# Designing a minibinder for ATP synthase subunit epsilon

The target is ATP synthase F1 subunit epsilon from the Patescibacteria group.

Target sequence: MNKLSLKIITIDKIAFEGEAIAVTVPAKDGLITVYANHTPLISVLSSGVISVKKENEEKTDFKISEGVLEVRQGSNVLVLTDKAEVLIKAS

Starting binder: SEAARIIEEFAARARAVERGQPVLIPELLDADGRMVPADPEHPAFQRILRILARLVRKVEELRRREERRRRQ

Modelled complex:
């Protein structure tokens, strides 16, 4: 199964850096789910929850403030936000 | 810090688009979730620029606070 590379960047740290099968983000109009090989795009993110799905169906959730999503060629996904907090099920 | 550099580099790339340099990806999602070409005049791109400017200001404020704390 193809994987994407995800970084979640806040103003003071890299909140997440790793591989994922899918990432679901709170875009302005609703949720967008990004898999490997997704078409490149840039989008505004609302405050809400990012869900990171890993290979064995494990999920890690982050509560974020408003931000920006960039999906780059080569399955590189970048999130920039003010704050990112791991919800409940920290690894 | 690396996080600060990533934010500052992205903001610089976005501002380069305003100067006509095609340094960002070509697709943008507008408020309705439709893909449109990235365009510095599009309201969605302007929103991205405002968010990035805010993030850069916060990075600078954190840097100043840390410098003051270390001096005292």
């Amino acid at each position: 199964m193809n994987k994407l590379s995800l970084k979640i960047i806040t103003i003071d740290k890299i909140a997440f850096e790793g591989e994922a099968i899918a990432v679901t983000v709170p875009a302005k109009d609703g949720l967008i789910t990004v898999y490997a090989n997704h078409t490149p795009l840039i989008s505004v993110l609302s405050s809400g929850v990012i869900s990171v799905k890993k290979e064995n169906e494990e999920k890690t959730d982050f509560k974020i403030s408003e931000g920006v999503l960039e999906v780059r060629q080569g399955s590189n996904v970048l999130v920039l936000t003010d704050k990112a907090e791991v919800l409940i099920k920290a690894s | 810090s690396e996080a600060a550099r990533i934010i500052e580099e992205f903001a610089a790339r976005a501002r380069a688009v305003e100067r006509g340099q095609p340094v960002l990806i070509p697709e943008l999602l507008d408020a309705d979730g439709r893909m449109v070409p990235a365009d510095p005049e599009h309201p969605a791109f302007q929103r991205i620029l405002r968010i990035l400017a805010r993030l850069v200001r916060k990075v600078e404020e954190l840097r100043r606070r840390e410098e003051r704390r270390r001096r005292q």

All structures and binding outcomes here are computed, and none has been measured.

## The helices

Step 1. How does I7Q, in helix 1, compare with the reference, the best design so far?

Result: Predicted affinity decreases sharply. Ile7 rests against target Ile9 and Ile11, whereas glutamine yields no reliable bound structure. A polar amide probably suits this greasy patch poorly.

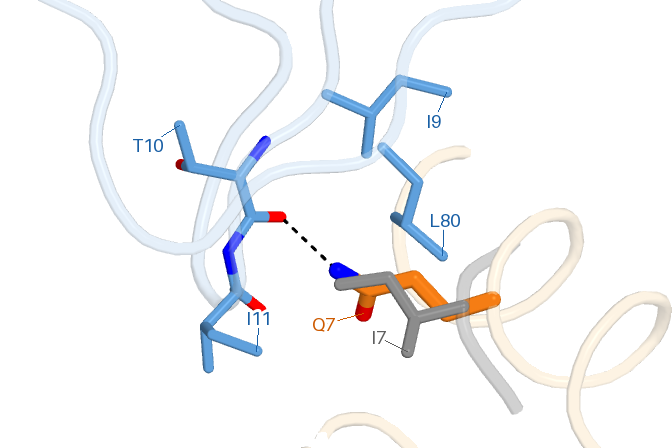
I7Q near target Ile9 and Ile11, with the old side chain gray, the new one orange and target residues blue. Throughout, dashed lines are the polar contacts of just the one model drawn; the description keeps to bonds found in a majority of the models.

Step 2. What happens with R13N in helix 1 and I51R in helix 2?

Result: The pair is predicted to be very harmful, leaving the binder's placement uncertain. Arg13 forms a salt bridge with target Glu70, and Ile51 covers target Val44, Glu66, Gly67 and Val68. Losing the bridge or burying a charge could be responsible.

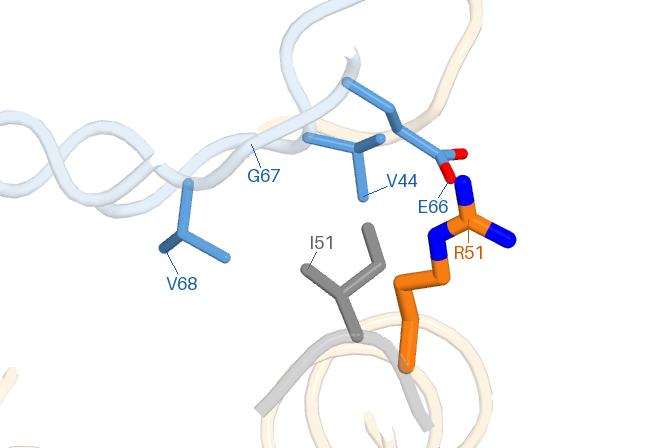
I51R overlaid on the reference pose, near target Val44, Glu66, Gly67 and Val68.

Step 3. What do A3V and R13K do in helix 1?

Result: They are predicted to weaken binding greatly. Lysine preserves the bridge to target Glu70. Ala3 touches target Lys13, while valine also reaches Ile9 and Ile11, which binder Ile7 loses. Crowding is plausible, though neither mutation is tested alone.

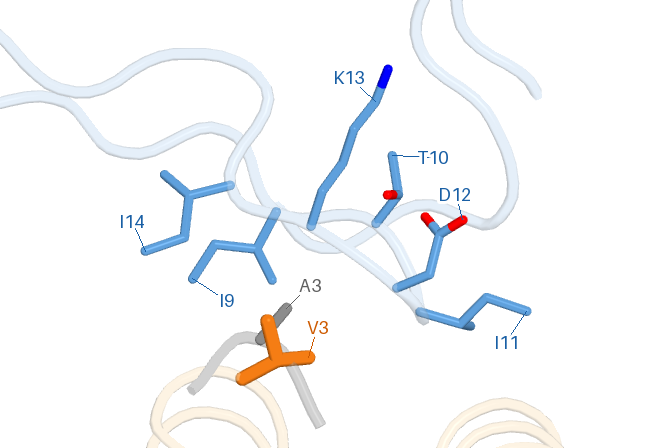
A3V near target Ile9, Ile11 and Lys13.

Step 4. How does helix 2 respond to L52P and L62N?

Result: Predicted affinity decreases steeply, and no dependable complex emerges. Leu52 only grazes target Val68 and Leu80, and Leu62 meets target Asp12. Proline may disrupt the helix, but the asparagine could also contribute.

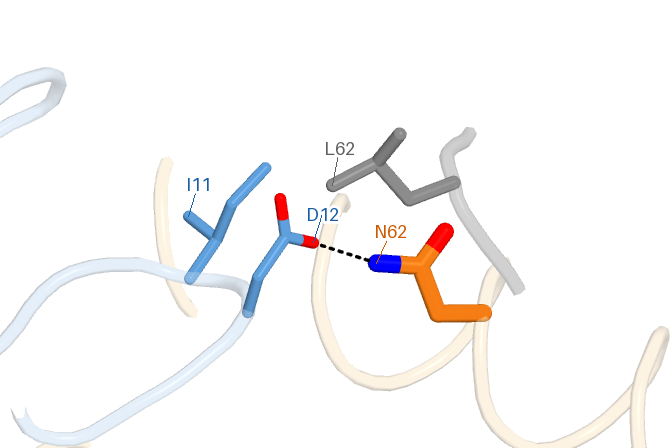
L62N near target Ile11 and Asp12.

## The loops and strands

Step 5. What follows from the loop mutation E27P?

Result: It is predicted to strengthen binding and joins the reference. Proline gives up glutamate's contact with target Leu41 but keeps the backbone hydrogen bond to Ile42. Binder Pro26 now settles against target Pro40 and Leu41, suggesting that a stiffer loop fits this edge better.

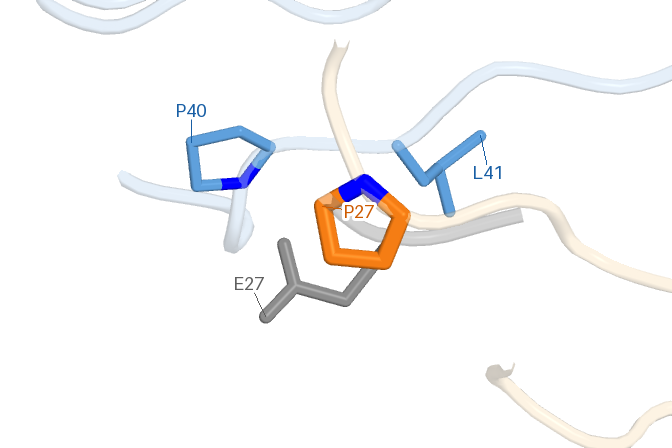
E27P near target Pro40 and Leu41.

Step 6. What about L29E in strand 1, with D32R in the following loop?

Result: These are predicted to diminish binding. Glu29 retains leucine's backbone hydrogen bond to target Ile42 but loses its contact with Ser43. Binder residue 32 hardly reaches target Asp29 with either charge, so lost packing seems the likelier cause.

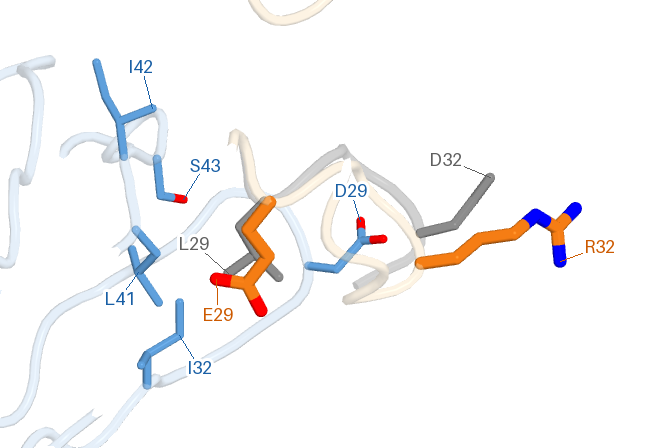
L29E and D32R near target Asp29, Ile42 and Ser43.

Step 7. Does M35L, in strand 2, make a difference?

Result: It is predicted to be harmless, without benefit, so the reference stands. Both side chains lie against target Leu41, and one nonpolar group apparently serves as well as the other.

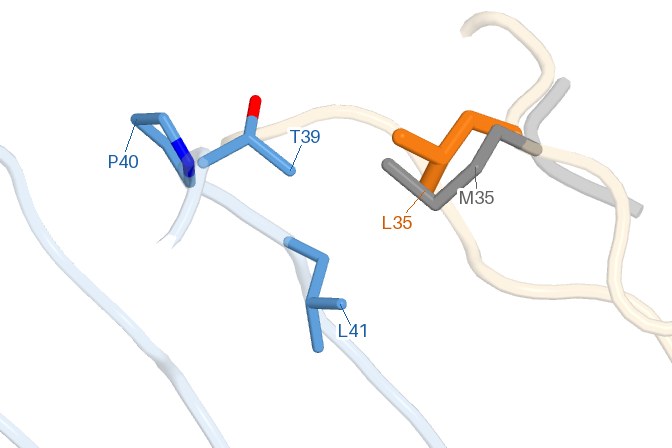
M35L near target Thr39, Pro40 and Leu41.

Step 8. How do the loop mutations I25M, D32E and D39S fare together?

Result: Predicted affinity increases, and all are carried forward. Met25 touches target Ile42 more lightly than isoleucine does, residue 32 still just brushes target Asp29, and residue 39 has no lasting contact either way. The contacts do not explain the gain.

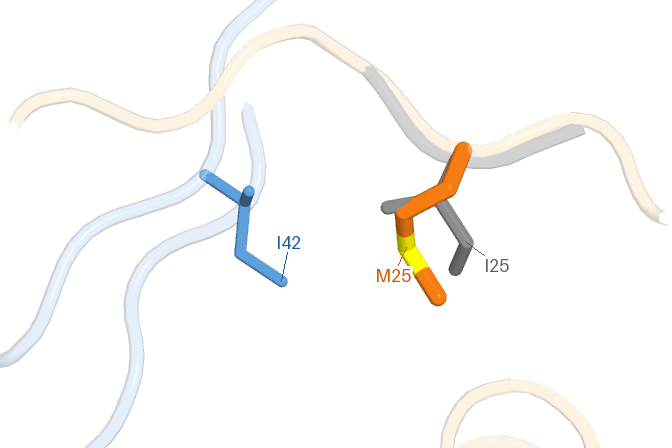
I25M near target Ile42.

## Helix 2 and the neighboring strand

Step 9. What is the effect of I51V in helix 2?

Result: Predicted affinity is essentially unchanged, and the reference stays. Valine covers target Glu66, Gly67 and Val68 as isoleucine does, although binder Ile48 loses target Val68. A smaller branched side chain appears sufficient.

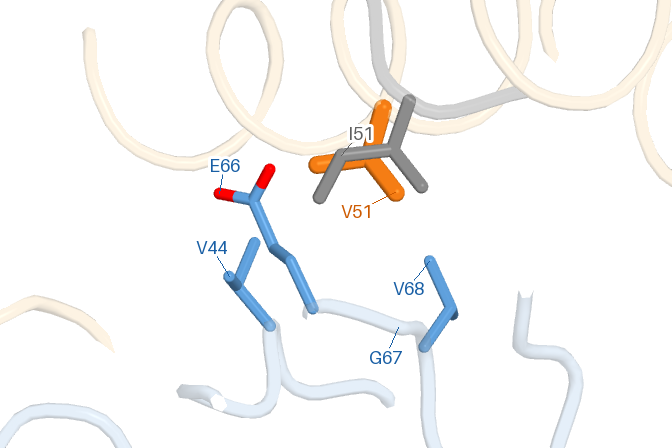
I51V near target Val44, Glu66, Gly67 and Val68.

Step 10. What comes of L29V in strand 1, A31N in the loop and I48S in helix 2?

Result: The combination is predicted to be harmful. Val29 trades target Ile32 for Leu41 and keeps its backbone hydrogen bond, while residue 31 stays against target Lys28. Ile48 nestles among target Ile42, Val44 and Val68, but serine only skims the valines. That lost hydrophobic packing is a reasonable suspect.

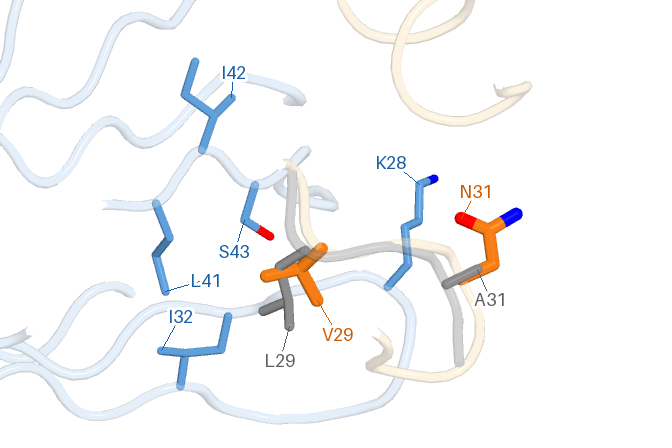
L29V and A31N near target Lys28, Ile32, Leu41 and Ser43.

Step 11. How do R47K and I48K affect helix 2?

Result: They are predicted to diminish binding severely, with no trustworthy bound arrangement. Arg47 touches target Val44 and pairs with Glu66, and lysine conserves its charge. Replacing Ile48 is probably more disruptive, since it puts a charge among nonpolar target residues.

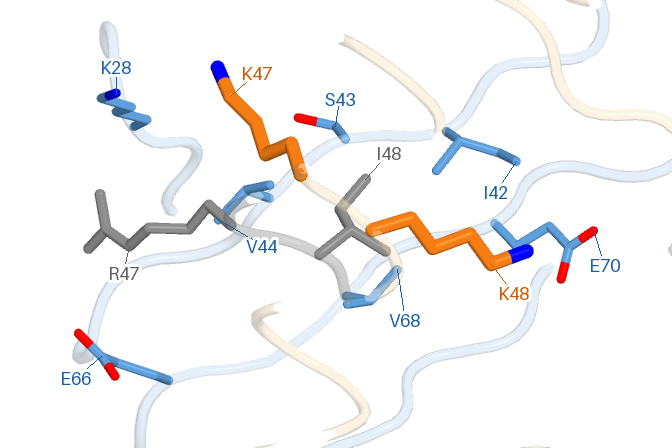
R47K and I48K near target Ile42, Val44, Glu66 and Val68.

## Helix 1 and the surrounding contacts

Step 12. What do F10L in helix 1 and L55M in helix 2 achieve?

Result: They are predicted to be neutral and are not kept. Phe10 spans target Ile42, Val68, Glu70, Leu78 and Leu80, of which leucine retains Ile42 and Leu80. Met55 holds target Leu80 and Thr81 and exchanges Asp82 for Ile11. Binder Ile7 also reaches target Leu80, so repacking may compensate.

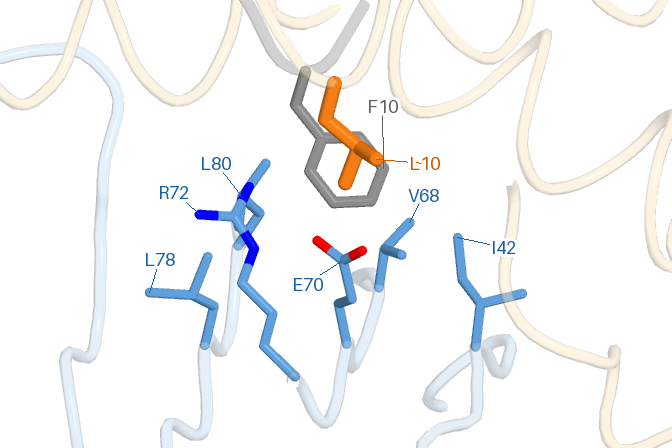
F10L near target Ile42, Val68, Glu70, Leu78 and Leu80.

Step 13. And A3I with F10Y, both in helix 1?

Result: Predicted affinity decreases. Tyr10 adds a hydrogen bond to target Glu70 but loses Leu78. Ile3 spreads from target Lys13 onto Ile9, Ile11, Asp12 and Ile14, while binder Ile7 loses Ile11. This echoes step 3 and hints at crowding, without clearing the tyrosine.

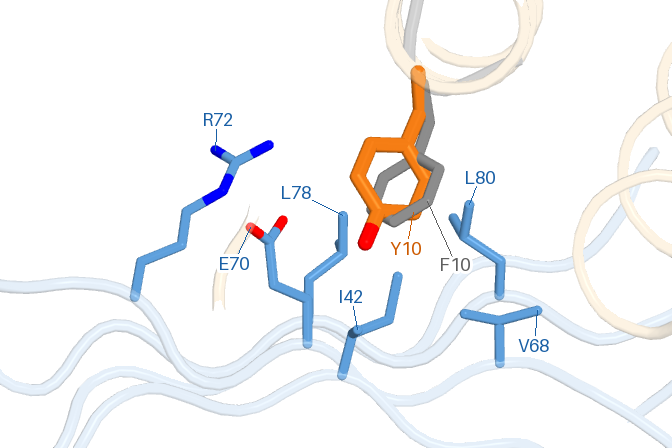
F10Y near target Val68, Glu70, Leu78 and Leu80.

Step 14. Where do M35W in strand 2 and R47N in helix 2 lead?

Result: Predicted affinity holds steady, so the reference remains. Trp35 adds target Thr39 to methionine's contact with Leu41. Asn47 barely reaches target Val44 and loses the bridge to Glu66, but binder Arg50 takes over that pairing, perhaps offsetting the loss.

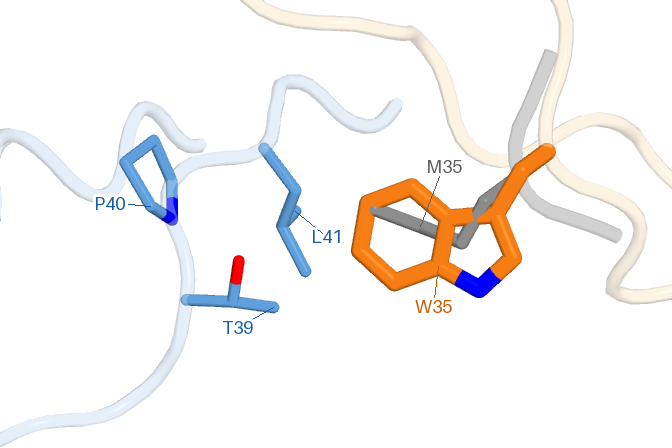
M35W near target Thr39, Pro40 and Leu41.

Step 15. What happens when F10D in helix 1 accompanies R47D and R54K in helix 2?

Result: The set is predicted to be harmless, with no gain, and is not adopted. Asp10 sheds most of the ring's packing and sits near the like charge of target Glu70, but pairs with Arg72. Asp47 loses target Val44 and Glu66 yet attracts Lys28, which arginine repels. Lys54 keeps the bridge to target Glu66 but not Asp82. The new charge pairs may balance the losses.

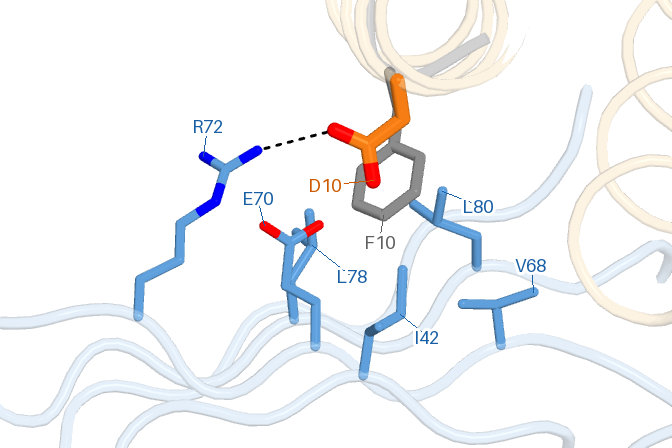
F10D near target Glu70, Arg72 and Leu80.

Step 16. How do A14I in helix 1 and A31F in the loop compare with the reference?

Result: They are predicted to boost binding, and both enter the reference. Ile14 lightly touches target Ile42, where alanine makes no steady contact. Phe31 keeps alanine's contact with target Lys28 and extends to Val44. Extra nonpolar coverage plausibly helps, though neither mutation can be credited alone.

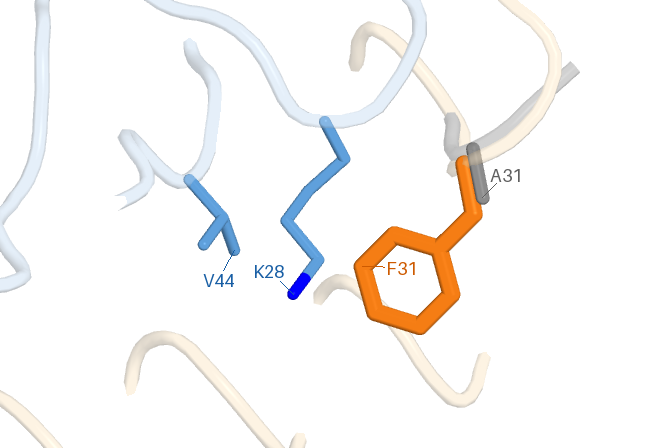
A31F near target Lys28 and Val44.

Step 17. What does E2Q do at the start of helix 1?

Result: It is predicted to leave binding about the same and is not kept. Glutamate and glutamine both lean on target Ile14, a contact that seems not to need the charge.

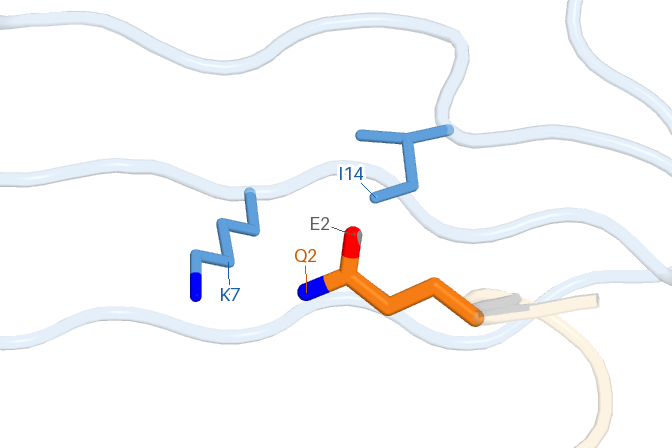
E2Q near target Lys7 and Ile14.

## The resulting interface

The best design is the reference from step 16, carrying A14I, I25M, E27P, A31F, D32E and D39S. It is predicted to bind far more strongly than the starting design, with a confidently modelled interface.

Final binder: SEAARIIEEFAARIRAVERGQPVLMPPLLDFEGRMVPASPEHPAFQRILRILARLVRKVEELRRREERRRRQ

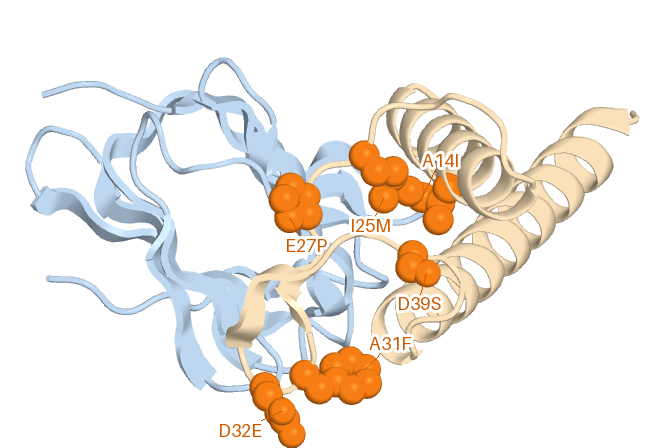
The whole final complex, with the target pale blue, the binder pale orange and side chains that differ from the start as orange spheres.

The predictions favor nonpolar coverage of the target's strands: binder Ile7 against Ile9 and Ile11, Ile48 against Ile42, Val44 and Val68, and isoleucine or valine at binder position 51 over Gly67 and Val68. They also favor backbone hydrogen bonds from binder Pro27 and Leu29 to target Ile42, and larger hydrophobic residues at binder positions 14 and 31, tested only together.

Other positions look more forgiving. Binder position 35 accepts several hydrophobic side chains, and Phe10 and Arg47 can be replaced in some combinations. Positive charge at binder position 54 complements target Glu66 and Asp82.

The clearest thing to avoid is a polar residue like glutamine at binder position 7. With less certainty, because these mutations come in groups, the predictions also disfavor bulk at position 3, charge at 29 or 51, polar or charged residues at 48, and proline inside helix 2.